# A nanobody against a Streptococcus mutans isochorismatase family protein

The site on this isochorismatase family protein from Streptococcus mutans posed a mixed chemical problem. Greasy side chains lay beside charges of both signs, and a strand and a loop exposed polar backbone groups. Covering such a surface sheds water from the greasy parts, but also takes it from polar groups that then need new partners.

The target sequence: MSKALIVIDIQEGLINLEPYARGQFIENTQKVIQHFRQHQDEVIFFRHSEGEGLLATETANWQIYHELQPYPEEKIVNKFYNSIFKETGLKEYLDSKGIDKLTLLECRQNFVLMFLQKWLLNMAISLS

The starting nanobody: DVQLVESGGGLVQPGGSLRLSCAASGRSISDRTMGWFRQAPGKEREFVVAIFSDGKTIDAVSLEGRFTISRDNAKNTVYLQINSLRPEDTAVYYCASGGEEIYYGVGREDFYDYWGQGTLVTVSS

Folding the sequences together gives this model.
Amino acid sequence: MSKALIVIDIQEGLINLEPYARGQFIENTQKVIQHFRQHQDEVIFFRHSEGEGLLATETANWQIYHELQPYPEEKIVNKFYNSIFKETGLKEYLDSKGIDKLTLLECRQNFVLMFLQKWLLNMAISLS
Amino acid sequence: DVQLVESGGGLVQPGGSLRLSCAASGRSISDRTMGWFRQAPGKEREFVVAIFSDGKTIDAVSLEGRFTISRDNAKNTVYLQINSLRPEDTAVYYCASGGEEIYYGVGREDFYDYWGQGTLVTVSS
């Protein structure tokens, strides 16, 4: 049974909006990433991607938060929907690697998530 | 048109293990995504783990791998194995059924169409 860690939307633009969320959360995230690496399990990074706005593709805010330091061989996937499976090719990739167990790691601190939802509501982007 | 009934809850000691069952009726769950959620007293319901129709599973890193979902399509039943129980695991545990589009998010209860009534797990000190 092969496993993967899915690191979801830990991006410059989101982390830098909430300095409070950086300290312990980033340290814990680094420890979890290293745990999976040490066990030869995959680590896959997801970037939430937009055409415009805070997480517009190819911007500094859109990049994986720099302290996570993805290895060159680690997969980075751009997603345009909340689902990590929708139009990402993830299921096919997992099948090709024989990966059957996923562990999700996301920035779920109330301040960061609530701020993003409020910001998106003000921009009228994702709730319609 | 799917009815879900959880069972197996009860009082357990810290460090113990417990297996919850979710029996489905009315429709086969073989092509559905099945999940477990929990709600501790005074808290919002939170995602625990889910299993796709192809057998892949998703859990949250905060649960430290202590929760394992499985399914038995022949019995139309889903299970939750909870190991190394802690007092903070005290909650009502809910089984839920949704389509094949799974979301990774906590708080995304709106992707699940059917819910059980829950089974209480109490971890004593």

Nothing here was measured, and every structure and outcome came from a model that predicts structures. Residues are numbered sequentially along each chain, with no antibody numbering scheme. Each step applied one or more swaps to the baseline, the best binder up to that point, and was compared with it.

## The CDR2 strand and the CDR3 tip

Step 1 made K56F+Y104S. Binder K56, in CDR2, had lain against target L94, formed salt bridges with D95 and D100, and hydrogen-bonded to the I99 backbone. Binder Y104, in CDR3, had rested on target I8 and N82. The variant was predicted to bind more weakly and was dropped. The model could not place it reliably, so its contacts were unknown. Losing the salt bridges or the tyrosine ring could have been responsible.

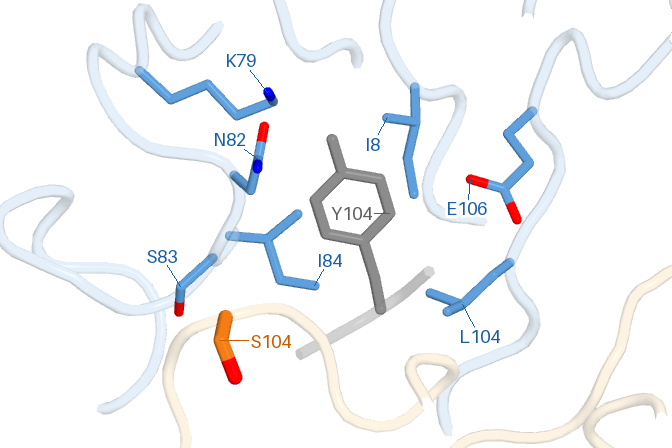
Y104S near target I8, N82, S83 and I84, overlaid on the earlier pose, with the old side chain gray, the new one orange and target residues blue. Here and below, any dashes link polar atoms that lie close in one sampled model; the text counts only contacts that most of the models share.

In step 2, I58V shortened a CDR2 side chain that had sat against target L102 and L104. Predicted affinity decreased, and the starting design remained the baseline. No dependable pose emerged. Valine has one carbon fewer and may have covered the leucines less well in this background, though that was only a guess.

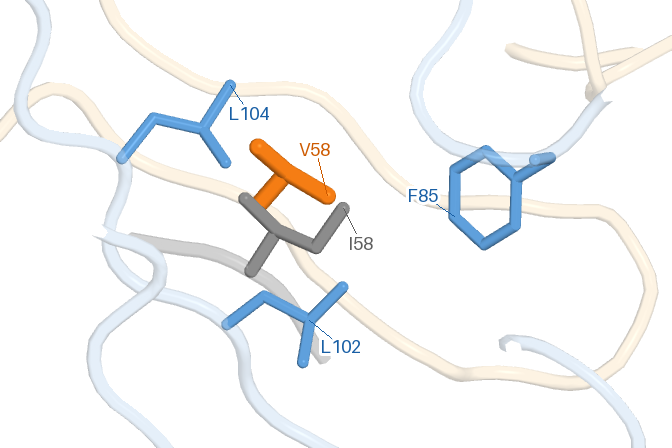
I58V beside target F85, L102 and L104.

Step 3 tried Y103N at a CDR3 position where tyrosine had made no consistent contact with the target. This design was more likely to bind, by the model, and became the baseline. The asparagine settled against target S83. A small polar side chain plausibly fitted beside this loop more easily than a bulky ring.

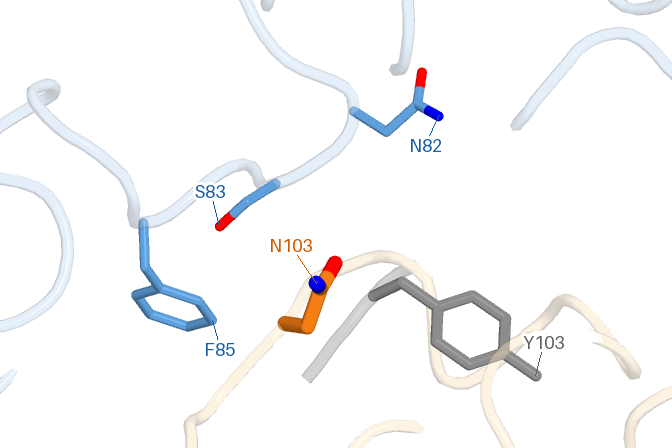
Y103N near target N82, S83 and F85.

Step 4 paired two CDR3 swaps, I102F+E109P. Binder I102 had leaned on target F85, while E109 had no lasting contact. Predicted affinity was essentially unchanged, and neither swap was kept. The phenylalanine reached target K91 as well as F85, and the proline stayed clear of the target. Touching an extra residue thus brought no evident gain.

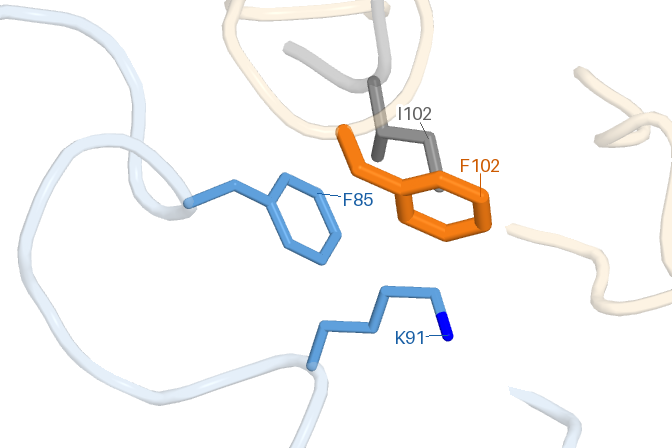
I102F with target F85 and K91.

Step 5 combined S28T+I58V+Y104N. Binder S28, in CDR1, had made no steady contact, I58 had covered target L102 and L104, and Y104 had lain across target I8, N82, S83 and I84. The combination was predicted to bind more tightly, and all three swaps entered the baseline.

T28 remained off the interface, and V58 still met both leucines. Binder N104 nestled against target S83 and I84 and hydrogen-bonded to the backbone of N82 and I84. Elsewhere, binder K56 lost its salt bridge to target D100, and D59 lost a backbone bond to target L104. An amide can both donate and accept hydrogen bonds, which made N104 a plausible source of the gain, particularly as I58V alone had fared poorly. This step could not separate the three, however.

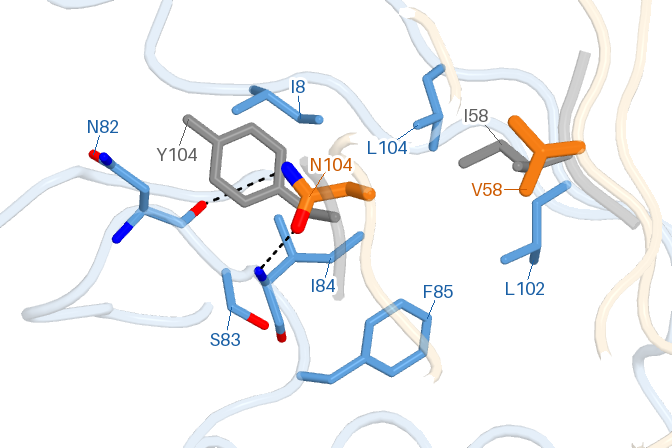
Y104N and I58V with target N82, S83, I84, L102 and L104.

## The target's strand and the neighboring helix

Step 6 introduced T57N+D59A. Binder T57 had paired its backbone with target D100 and L102, while D59 had made a backbone bond to target L102 and a hydrogen bond to T103. Predicted affinity fell sharply, and the pair was discarded. The model found no trustworthy arrangement. Side chains influence backbone pairing: threonine, branched next to the backbone, favors an extended strand more than asparagine does. Alanine also lacks a side chain capable of hydrogen bonding, so either swap might have mattered.

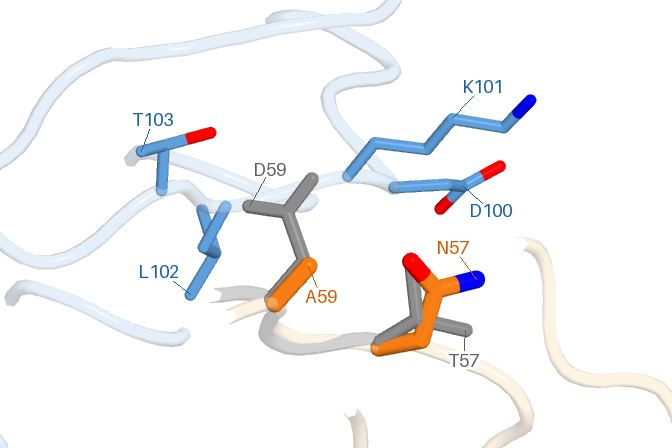
T57N and D59A overlaid on the earlier pose, beside target D100, K101, L102 and T103.

Step 7 made D54N+T57G+D59R. Binder D54 had formed a salt bridge with target K91, close to the like-charged D95, and T57 and D59 had paired with the target strand as before. The variant was far less likely to bind, by the model, and was set aside with its pose unresolved. It had removed a charge partner, put flexible glycine into the strand and reversed a charge, and the blame could not be divided among them.

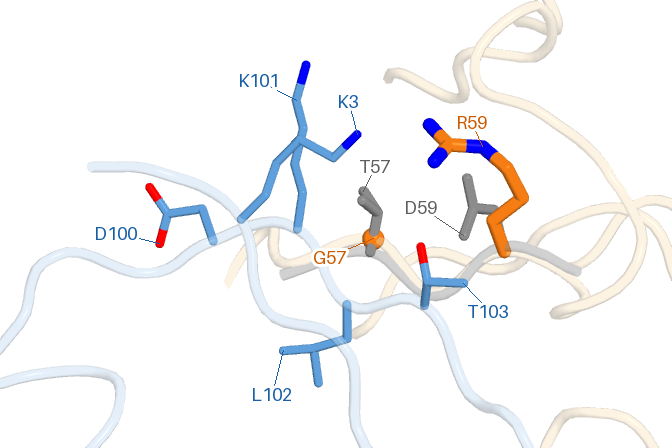
D59R and T57G overlaid on the earlier pose, near target K3, D100, K101, L102 and T103.

Step 8 tested K56L+R108Q. Binder K56 had rested on target L94 and D100 and formed a salt bridge with D95, near the positive K91. Binder R108 had only grazed the target's own R108. The swaps were predicted to be severely damaging and were not kept. The binder shifted, with L56 against target F85, D100 and L102, and Q108 brushing target Q109. Lysine offers both a greasy stem and a charged tip, so losing the tip was a likely cause, although R108Q could have contributed.

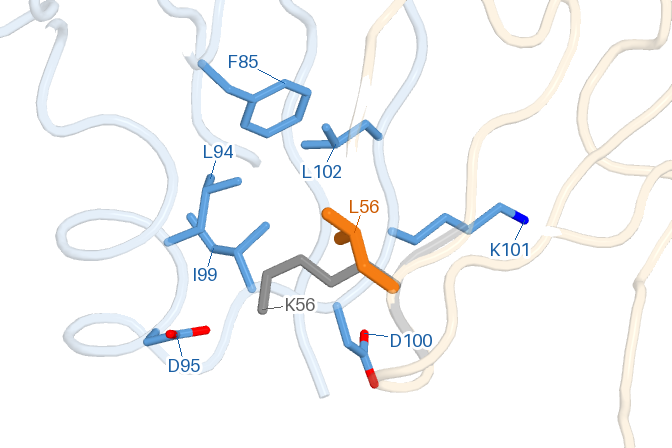
K56L among target F85, L94, D95, D100 and L102.

In step 9, V58D replaced the valine lying on target L102 and L104. Predicted affinity was much lower, so valine stayed. The pose was too uncertain to read, but burying a carboxylate between leucines would strip away its water without supplying a partner.

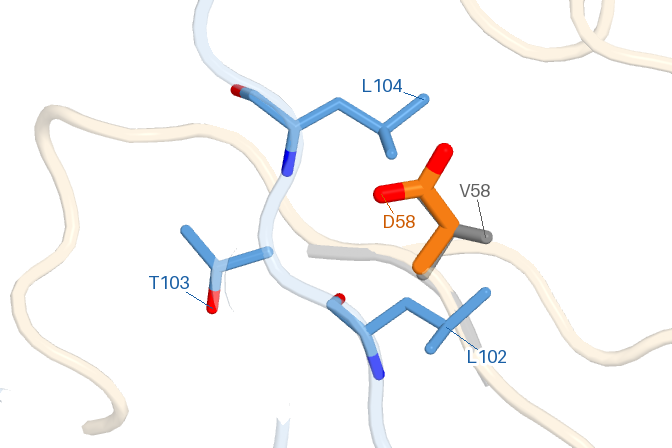
V58D overlaid on the earlier pose, next to target L102, T103 and L104.

Step 10, D54E, lengthened the acid that had formed a salt bridge with target K91. The swap was predicted to be tolerated, with no real gain, and the baseline stood. E54 still touched K91 and remained near target D95, but the salt bridge was gone. Binder K56 meanwhile regained its bond to the target I99 backbone and no longer sat close to K91. Either these changes compensated, or the bridge had been worth little.

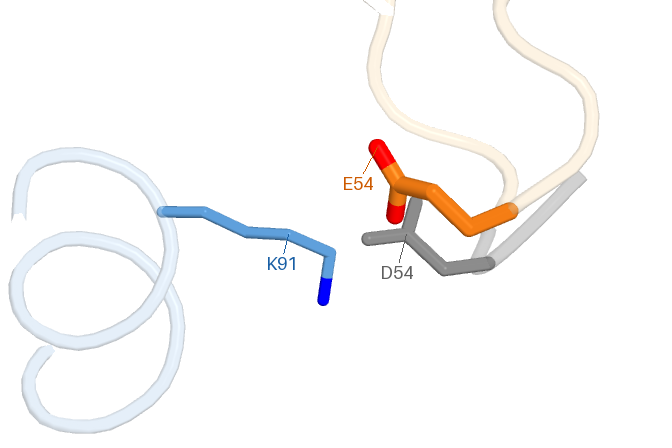
D54E beside target K91.

Step 11 brought together V58I+I102R+R108Q. Binder V58 had contacted the two target leucines, I102 had touched target F85 and K91, and R108 had skimmed target R108. The design was predicted to bind more weakly and was dropped. I58 kept the leucine contacts, and Q108 had no steady partner. R102 still reached F85 and K91 but set a positive charge beside that lysine, and binder D54 lost its bridge to it. Repulsion may have outweighed the bonds that binder K56 and D59 recovered, though no swap was isolated.

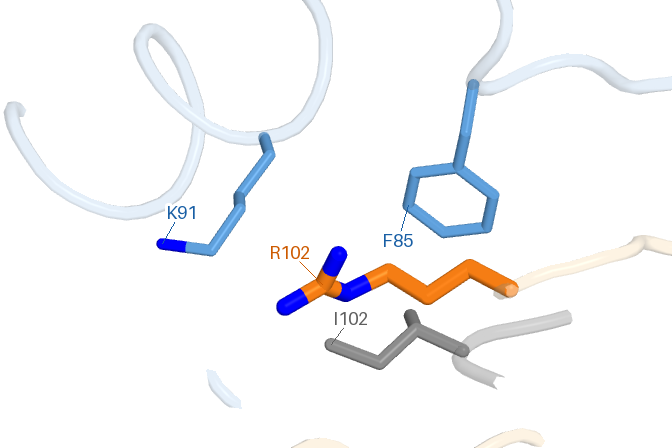
I102R facing target F85 and K91.

Step 12 made D54N+V58G+D59E, changing the partner of target K91, the valine on target L102 and L104, and the aspartate bonded to target L102 and T103. Predicted affinity decreased greatly, and the baseline was retained. In a shifted pose, N54 touched K91 without a salt bridge, and G58 scarcely reached the leucines. E59 paired with the backbone of target L102 and L104 but lost the T103 bond, while binder N104 lost its bond to target I84. Uncovering the leucines was one plausible cost among several.

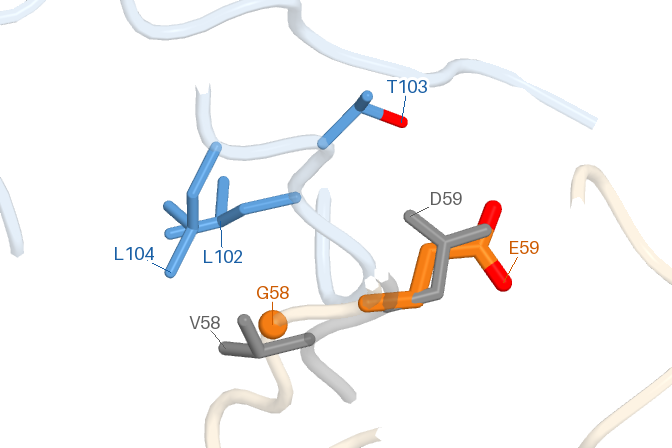
D59E and V58G along target L102, T103 and L104.

## CDR3 and the loop around target F85

Step 13 was the single reversion N104Y. The binder's asparagine had touched target S83 and I84 and bonded to the backbone of N82 and I84. With tyrosine back, the design was predicted to bind far more weakly, so N104 stayed. The pose moved, the ring lay on target S83 and K86, and binder I102 came off target F85. This isolated position 104 and supported the inference that a compact amide suited the loop's backbone better than a large ring.

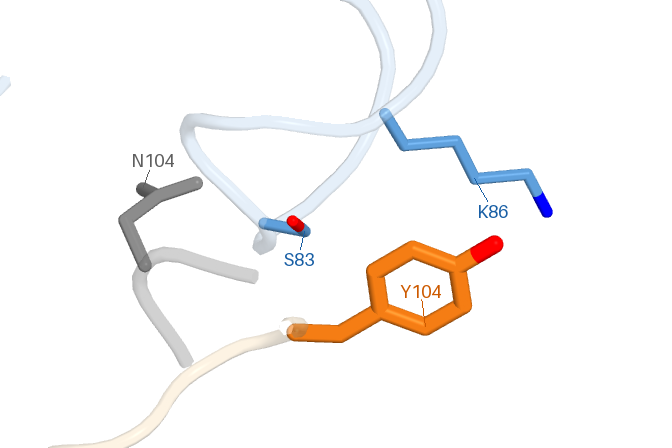
N104Y near target S83 and K86, with the old binder overlaid on the new pose.

Step 14 repeated I102F+E109P on the current baseline, where binder I102 had touched both target F85 and K91, and E109 still had no steady contact. This time the pair was predicted to be advantageous and was carried forward. F102 met the same two residues, and P109 had no regular partner, so the contacts did not explain the gain. The ring may have fitted better, or proline may have stiffened CDR3. The contrast with step 4 suggested that a swap's value depended on its background.

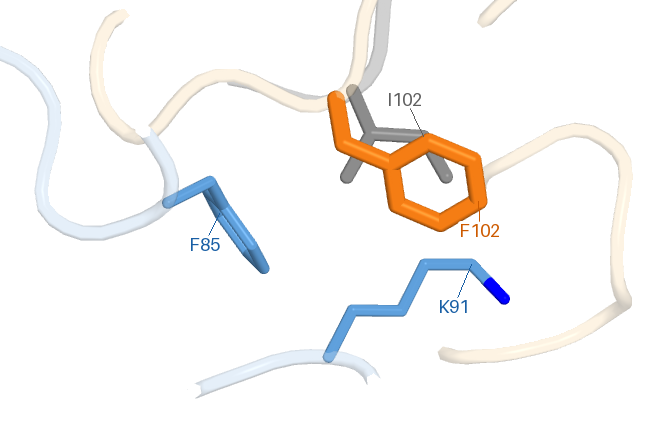
I102F against target F85 and K91.

Step 15 tried N104D, altering the binder amide that had rested on target I84 and bonded to the N82 and I84 backbone. Predicted affinity was lower, and asparagine was retained. D104 touched target S83 and I84 and hydrogen-bonded to both, but lost the N82 bond. Aspartate has nearly the same shape, yet it cannot ordinarily donate a hydrogen bond and costs more to bury, which probably explained the difference.

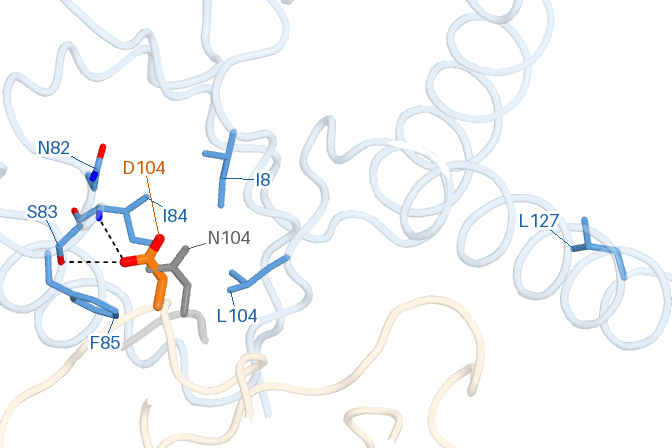
N104D with target N82, S83, I84 and F85.

## The CDR2 turn and the leucine and phenylalanine patch

Step 16 made G55L+T57D. Binder G55 had just brushed target D100, and T57 had paired with the backbone of target D100 and L102. The model rated this variant much less likely to bind, and it was rejected. The binder moved, placing L55 on target F85, L94 and D100, while D57 formed a salt bridge with target K101. Position 57 lost its backbone pairing, and binder F52 left F85. The new contacts apparently could not make up for the disturbed strand, though either swap might have caused the shift.

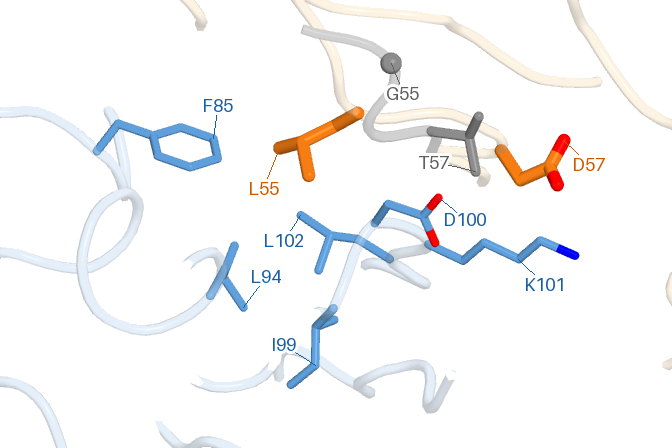
T57D and G55L near target F85, L94, D100, K101 and L102.

In step 17, F102L replaced the binder ring that had lain on target F85 and K91. Predicted affinity held about level, and the baseline kept phenylalanine. Leucine touched the same two residues, suggesting that hydrophobic bulk was enough and an aromatic ring was not required.

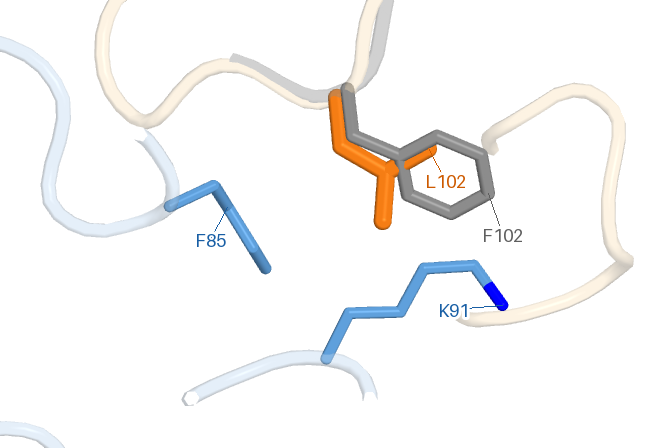
F102L beside target F85 and K91.

Step 18 combined G55A+V58L+N103Y. Binder G55 had made slight contact with target D100, V58 had covered target L102 and L104, and N103 had grazed target F85. The trio was predicted to be highly damaging and was not adopted. A55 still only brushed D100, L58 met both leucines, and Y103 lightly touched S83 and F85. Binder D59 and V61 even gained backbone bonds to target L104, so the contacts left the loss unexplained. The swaps did undo the gain of step 3, and alanine may have strained a turn shape accessible to glycine.

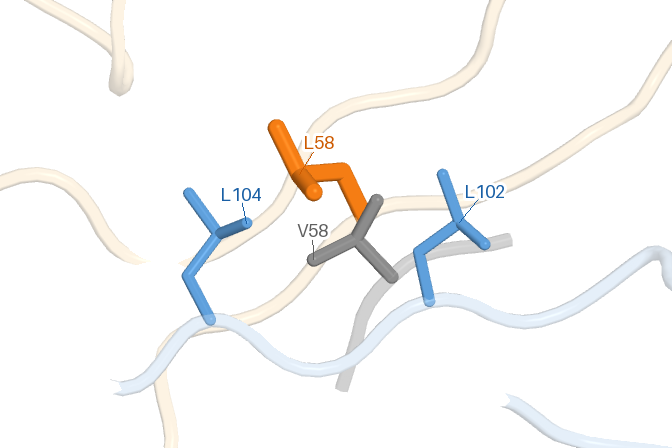
V58L against target L102 and L104.

## The whole interface

The best design came from step 14 and carried S28T+I58V+I102F+Y103N+Y104N+E109P. It was predicted to bind far more tightly than the starting nanobody, and the model was confident of its interface.

The final nanobody: DVQLVESGGGLVQPGGSLRLSCAASGRTISDRTMGWFRQAPGKEREFVVAIFSDGKTVDAVSLEGRFTISRDNAKNTVYLQINSLRPEDTAVYYCASGGEEFNNGVGRPDFYDYWGQGTLVTVSS

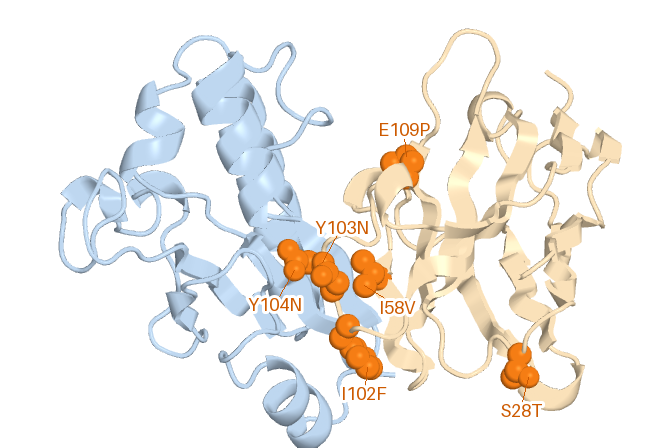
The final complex, with the target pale blue, the binder pale orange and side chains that differ from the start as orange spheres.

The predictions favored a binder whose CDR2 paired with the target strand from D100 to T103, using T57 and D59 with a hydrophobic residue between them to cover target L102 and L104. Valine served at 58 in the final background, though it was not better in every context. Binder K56 supplied a stem for target L94 and a charge for D95, while either acid sufficed at 54, beside target K91. Binder F52 on target F85, and framework V61 on target V32 and T103, persisted from the start but were never varied.

In CDR3, the predictions favored phenylalanine or leucine at 102 against target F85 and K91, and asparagine at both 103 and 104, the latter bonding to the backbone of target N82 and I84. They argued most directly against a charge at 58, tyrosine at 103, and tyrosine or aspartate at 104. On the weaker evidence of combined swaps, they also discouraged replacing G55, K56, T57 or D59, or placing a positive charge at binder position 102 next to target K91.